User: Which surface of the target, a DUF3168 domain-containing protein, does this nanobody cover?

Target sequence: MNIDTIPAALLTVGVPVSHYTASKQPDKYIVWAEDGQADSLWSDGRMQEQVVQGTIDYFTKTENDPKVAVIPNALIDADISFRLNSVQFEDETKYIHYEWIFEVV

Starting nanobody: EVQLVESGGGLVQPGGSLTLSCAASGFTFNDYNMAWYRQAPGKKRELVAGVNKEGYAYYMDSVKGRFTISRDNAKNSVYLQMNSLRAEDTAVYYCAAVDNDGGIRTYWGQGTLVTVSS

The predicted pose of the binder on its target:
């Protein structure tokens, strides 16, 4: 299992990327995190495949931001399973917040 | 022909520093995302740090605060400054150029060995 696939794909998107937390919050940025083992396959008392689930969170102050399509395309291009989990406007910070849930094997 | 040539590896004591360099040729350097990976004996190759073509740097948690990636587009080069080195940083370090044109393609250098030991 290679969790490095997530930041490697996100490197190609063209915005700042942080793991777990962002120390600075520019007008556009991504935060990603793993959040546990989603599923496992077992044989002979050994894990054959480990599926790790996590989130990719994109924050932008731009309406109709073209990066919104770039992110899932980068995940597709890296053969990463994902789904759009939520889209919210954060009143306090004025960010539009997109969240995808990913799974990697 | 894409070529990536790493240099700067060597033997260093714990707590020491090294600068790795990667000279790139055979492609339009400014259009590529650049990264450093490493592979320790018996382990899988892992991402260390990256810098995209827009200049944003990314670091894995194990090296954040100790390593700095930078690129010099005029010299077609990418660098990894490694400070506060630890035994666990011992690995072969690989320069990588990453393109996404309908799929992610990664071009690899041959690697340079970094050994951190007393």

Model: It covers the target's helical stretch from D4 to T12, the following loop and strand from G14 to H19, nearby W32, and D77 and A78 on another helix. Numbering runs sequentially along each chain, without an antibody scheme. All structures and effects on binding here are computational predictions, not measurements.

User: Is the Y58I variant a gain or a loss for binding, in your view?

Model: Seemingly neither; the prediction is a wash. In the binder's CDR2, Y58 lies against target P7, V17 and S18 and hydrogen-bonds to W32. Isoleucine gives up S18 and that bond but reaches L11, which may compensate. The starting design remains the parent sequence, the one that the next mutation is made on.

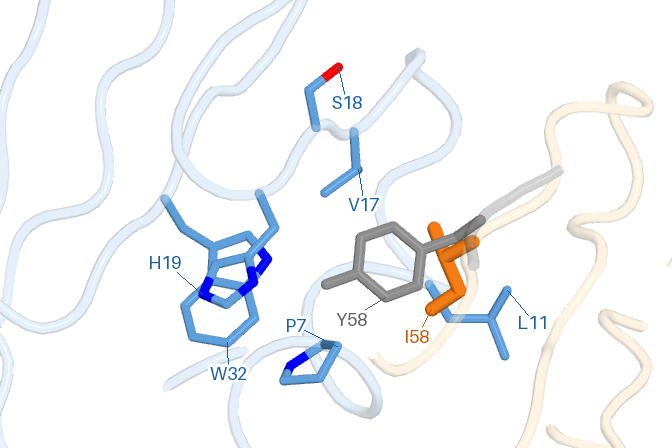
Y58I is shown with the old side chain gray, the new one orange, and target P7, L11, V17, S18, H19 and W32 blue. Only one of the repeated predictions is pictured each time, with dashes for its possible hydrogen bonds; a bond that most other predictions lack is treated as absent in the text.

User: What happens to binding when the binder carries E54G?

Model: Binding is predicted to deteriorate sharply. E54 in CDR2 rests against target G14, and with glycine the complex has no reliable modelled arrangement. Removing the side chain may both cost that contact and loosen the loop.

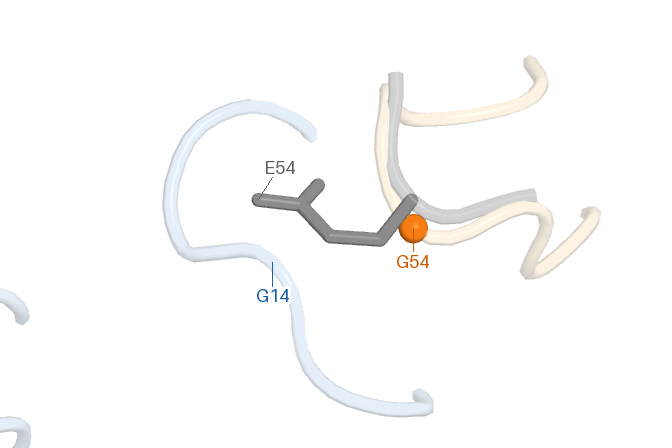
E54G is shown beside target G14.

User: I'm worried N33Y/G102Y might wreck binding. Should I be?

Model: Yes, binding is predicted to worsen greatly. N33 in CDR1 sits against target L11, while G102 in CDR3 grazes target D77. With both tyrosines, the binder cannot be placed confidently. Crowding is plausible, but neither mutation can be singled out.

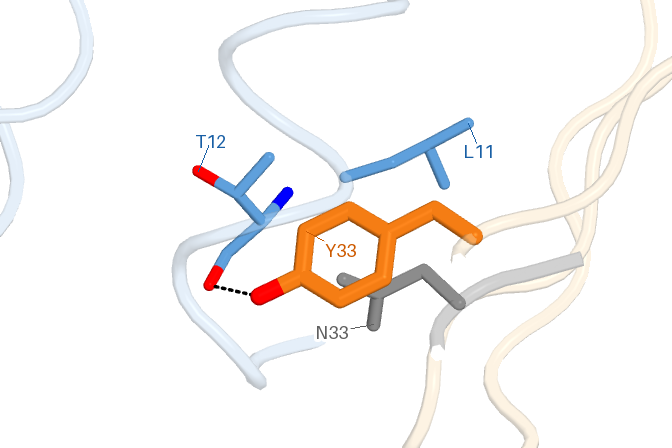
N33Y is shown with target L11 and T12.

User: Would N30S/V98I bind more weakly than the parent sequence, or more strongly?

Model: More strongly, by prediction, so this becomes the parent sequence. Binder position 30 in CDR1 makes no lasting contact either way. In CDR3, V98 skims target T12, whereas the larger isoleucine also brushes L11, and binder N100 gains a hydrogen bond to T12. A snugger fit against the helix may help, though this variant does not separate the mutations.

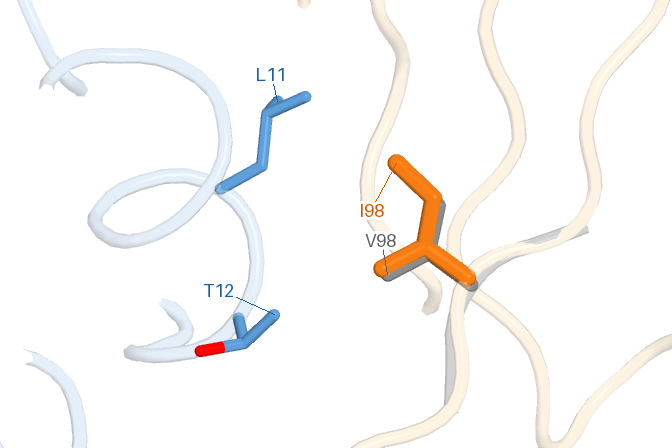
V98I is shown with target L11 and T12.

User: Does G102R weaken or strengthen binding?

Model: It weakens predicted binding considerably. The glycine lay at the edge of target D77, but arginine finds no stable partner despite its complementary charge. The binder shifts, losing the packing of Y58 against target S18 and of N100 against D77.

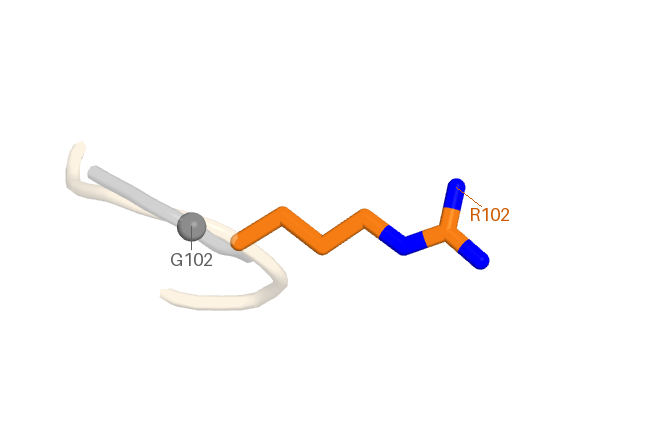
G102R is shown with the old binder laid onto the new pose.

User: Do you see N33D/I98V as a gain or a loss?

Model: A large predicted loss. Binder N33 contacts target L11, and I98 lightly meets L11 and T12; the variant has no convincing docked position. A charge beside leucine could be costly, but position 98 shrinks at the same time.

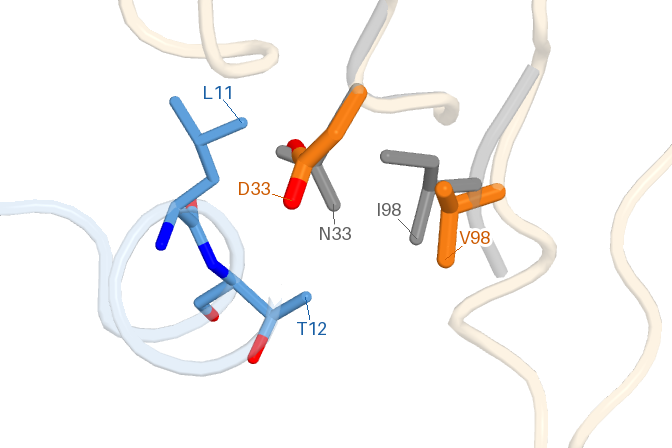
N33D/I98V is overlaid on the earlier pose, with target L11 and T12.

User: What does G102S do to binding?

Model: Computed binding deteriorates badly. Even a small serine in place of this CDR3 glycine near target D77 leaves the binder's placement uncertain. Since arginine also fares poorly, the loop may need a backbone shape that glycine adopts most easily.

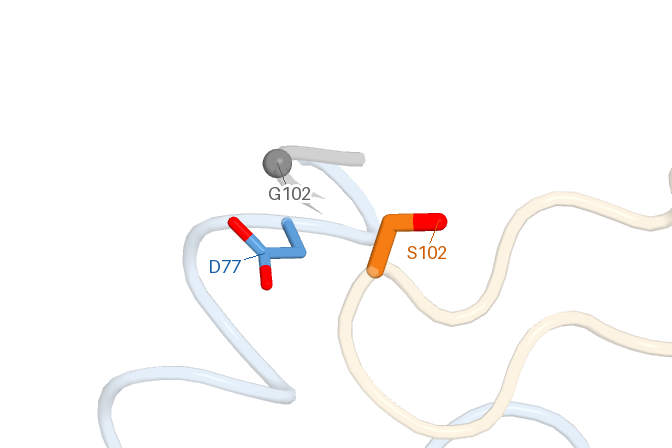
G102S is overlaid on the earlier pose beside target D77.

User: Should I worry about N33D/G102R?

Model: Yes, binding is expected to be far worse. Charges replace the binder's neutral residues next to target L11 and D77, and no dependable complex emerges. G102R is damaging alone, so this says little about aspartate at 33.

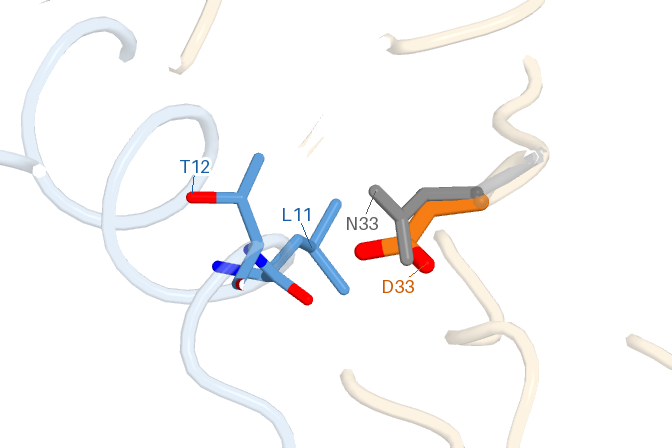
N33D is overlaid on the earlier pose, with target L11 and T12.

User: Would Y58F/N100L be a weaker or a stronger binder?

Model: Much weaker, the prediction says, with no trustworthy binding geometry. Phenylalanine lacks the hydroxyl that lets binder Y58 bond to target W32, and leucine cannot reproduce N100's hydrogen bonds to target T12 and D77. Y58I gives up the W32 bond without evident cost, which casts suspicion on N100L but does not isolate it.

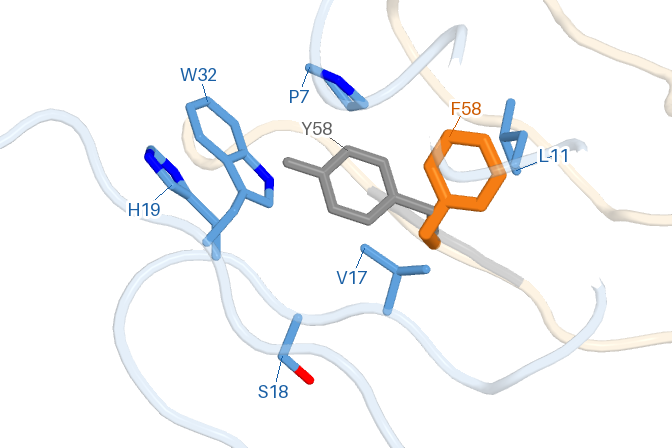
Y58F is overlaid on the earlier pose among target P7, V17, S18 and W32.

User: Does Y58W/N100W weaken or strengthen binding?

Model: It weakens modelled binding severely, and the binder's position is unresolved. Bulky rings replace its hydrogen-bonding residues at target W32 and at T12 and D77. Either site might lack the room or miss its polar partner.

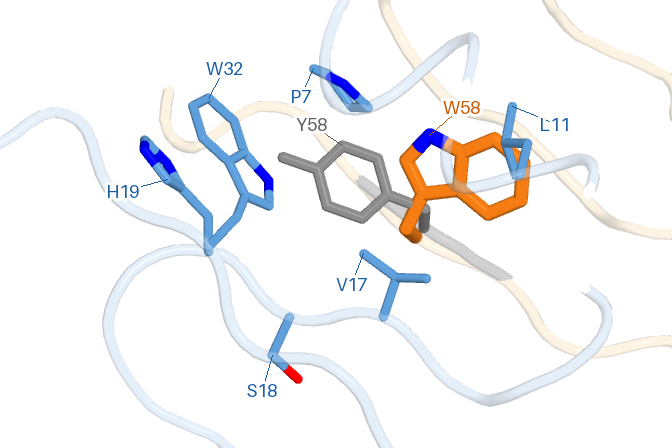
Y58W is overlaid on the earlier pose among target P7, V17, S18 and W32.

User: Is G103P a gain or a loss?

Model: A heavy loss, as computed. G103 in CDR3 only brushes target D77, yet the proline variant has no well-defined complex. Proline restricts the backbone and may distort the loop that presents binder N100 and I104.

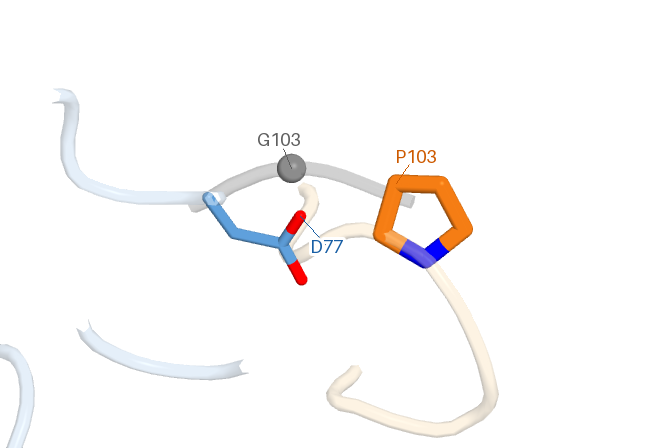
G103P is shown beside target D77.

User: What happens when the binder carries N33S?

Model: Predicted binding improves greatly, and N33S joins the parent sequence. Asparagine leans on target L11, whereas serine hydrogen-bonds to its backbone. Binder I98 now packs against target A8, while in the framework D61 meets target Y20 and K64 bonds to the backbone of target H19. The shorter side chain may let the whole face settle closer.

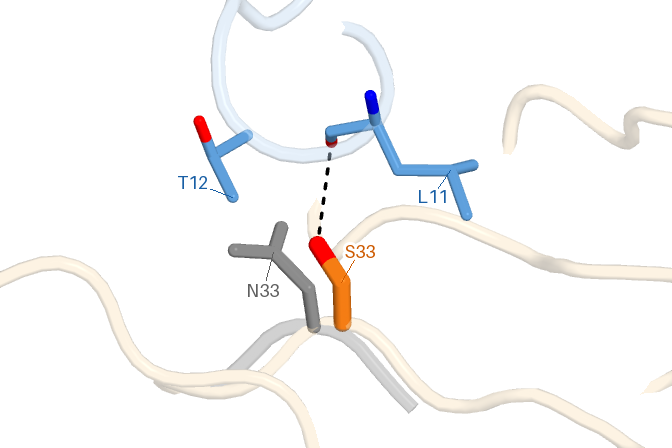
N33S is shown with target L11 and T12.

User: I'm worried about G103N/I104G. Should I be?

Model: Yes, binding is predicted to fall steeply. Binder I104 lies against target D77 and A78 and shares a backbone hydrogen bond with D77, which G103 skims. Neither replacement holds a contact. Binder N100 also loses its bond to D77, and the newly gained D61 and K64 contacts disappear. Losing isoleucine's packing could explain this, though G103N may contribute.

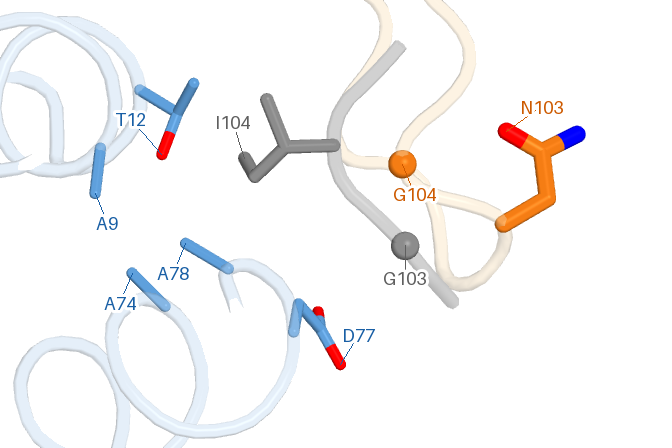
G103N/I104G is shown with target A9, T12, A74, D77 and A78.

User: Would G50M/Y56V bind more weakly or more strongly?

Model: Far more weakly, by prediction, with no credible docking. In CDR2, G50 just reaches target L11, and Y56 covers target G14, V15 and P16. Methionine may crowd the first site, while valine offers less surface to the second; their effects cannot be separated here.

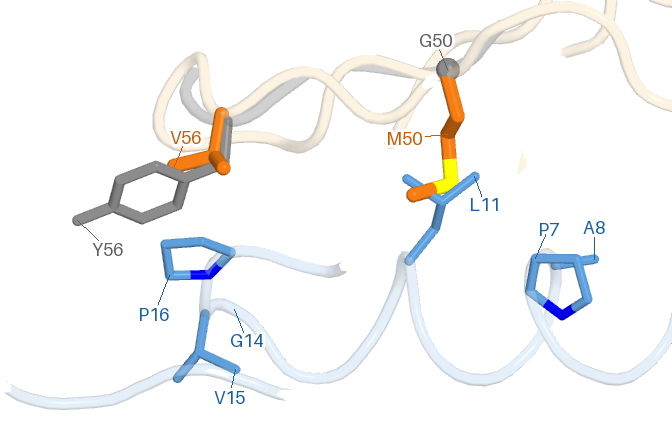
G50M/Y56V is overlaid on the earlier pose, with target L11, G14, V15 and P16.

User: Does E54Q weaken or strengthen binding?

Model: Neither; predicted binding is about steady, and the parent sequence keeps E54. Glutamine rests on target G14 as glutamate does. Together with E54G, this suggests that having a side chain here matters more than its charge.

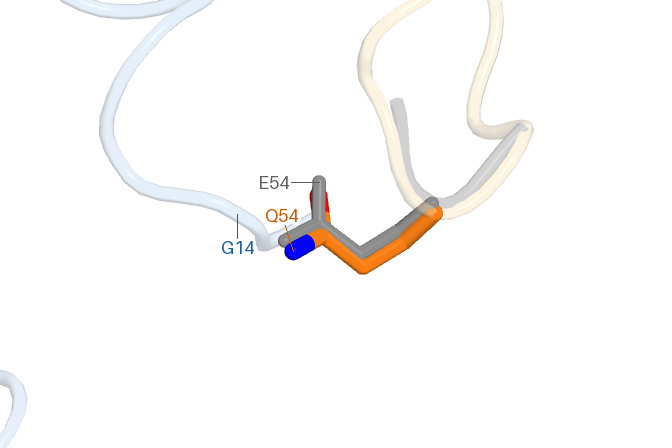
E54Q is shown beside target G14.

User: Would you call I98M/N100H a gain or a loss?

Model: A large loss in the prediction. Binder residue 98 trades target A8 for L11, and histidine only grazes T12, where N100 bonded to both T12 and D77. Binder N52, D61 and K64 lose contacts with target L11, Y20 and H19, respectively. Either mutation could be unsettling the wider interface.

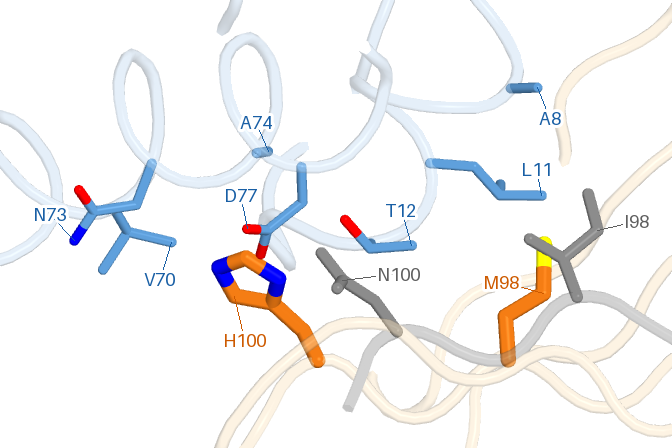
I98M/N100H is shown with target residues including A8, L11, T12 and D77.

User: What happens to binding with G50F?

Model: It is expected to deteriorate drastically. Binder G50 makes only glancing contact with target L11, and phenylalanine leaves no reliable bound structure. A hydrophobic ring suits leucine chemically, but there is probably no space for it.

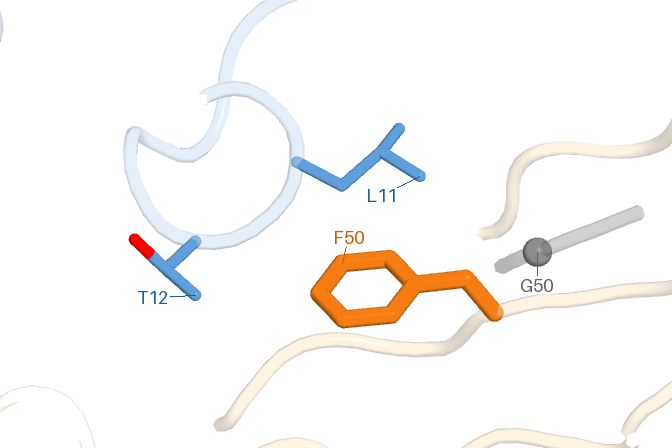
G50F is shown with target L11 and T12.

User: Should I worry that D99T might wreck binding?

Model: No, it is predicted to enhance it, and the parent sequence takes it on. D99 in CDR3 has no persistent target contact; threonine brushes T12, and binder I104 picks up packing against target A9. These small changes hardly explain the gain, which may come from loop shape or from removing a negative charge.

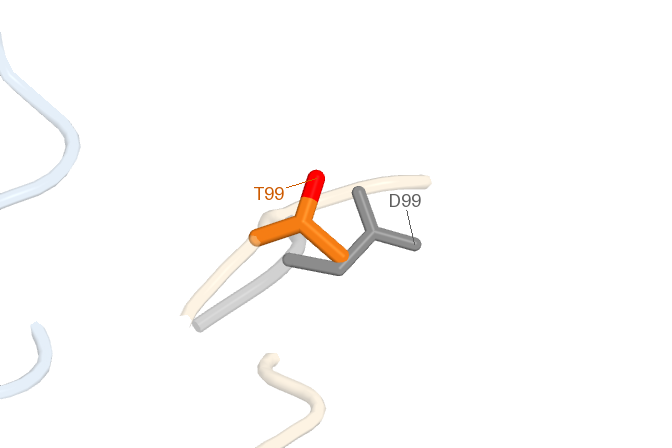
D99T is shown in close-up on the binder.

User: Would I98V bind more weakly than this parent sequence, or more strongly?

Model: Much more weakly, as modelled. Binder I98 packs against target A8, while valine only skims A8 and T12. Binder S33 gains packing with target L11, but N52 loses it, and binder R45 and D61 lose hydrogen bonds to target N2 and H19. Isoleucine's extra carbon appears to help seat the whole binder.

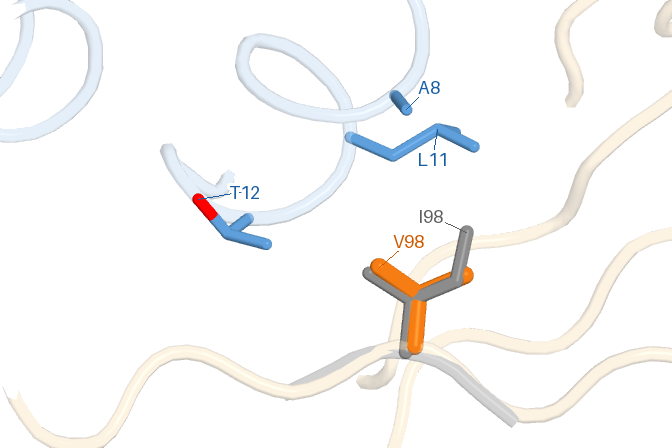
I98V is shown with target A8, L11 and T12.

User: Which design comes out best overall?

Model: The N30S/N33S/V98I/D99T variant, whose predicted binding is far better than the start's.

Final sequence: EVQLVESGGGLVQPGGSLTLSCAASGFTFSDYSMAWYRQAPGKKRELVAGVNKEGYAYYMDSVKGRFTISRDNAKNSVYLQMNSLRAEDTAVYYCAAITNDGGIRTYWGQGTLVTVSS

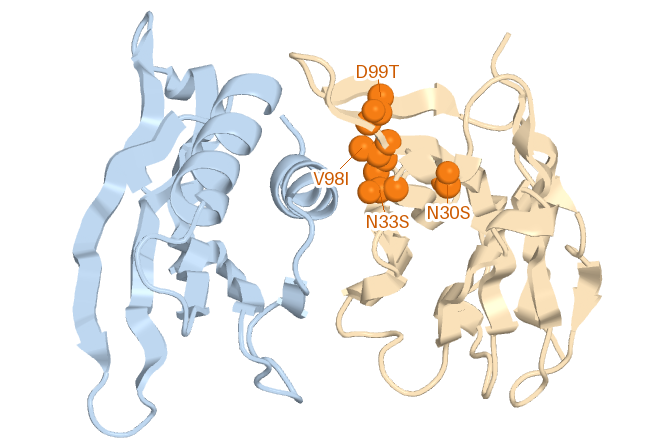
The final complex is shown with the target pale blue, the binder pale orange, and side chains that differ from the start as orange spheres.

User: What does this target want from a binder?

Model: The predictions favor a close fit over the target's A8, L11 and T12. On the binder, that means a small hydrogen-bonding serine at 33, isoleucine over valine at 98, and threonine over aspartate at 99. Polar N100 and hydrophobic I104 hold the region around target D77, though both are changed only alongside other mutations.

In CDR2, N52 and Y56 engage the target from L11 to P16, position 54 accepts glutamate or glutamine, and 58 accepts tyrosine or isoleucine against target P7 and V17. Framework R45 and L47 bond to target N2 and D4, while D61 and K64 bond to H19.

The predictions argue against bulk at binder position 50, glycine at 54, replacing the glycine at 102, and proline at 103. Those glycines at 50, 102 and 103 make little contact, yet the space or backbone freedom they provide seems to matter to the fit.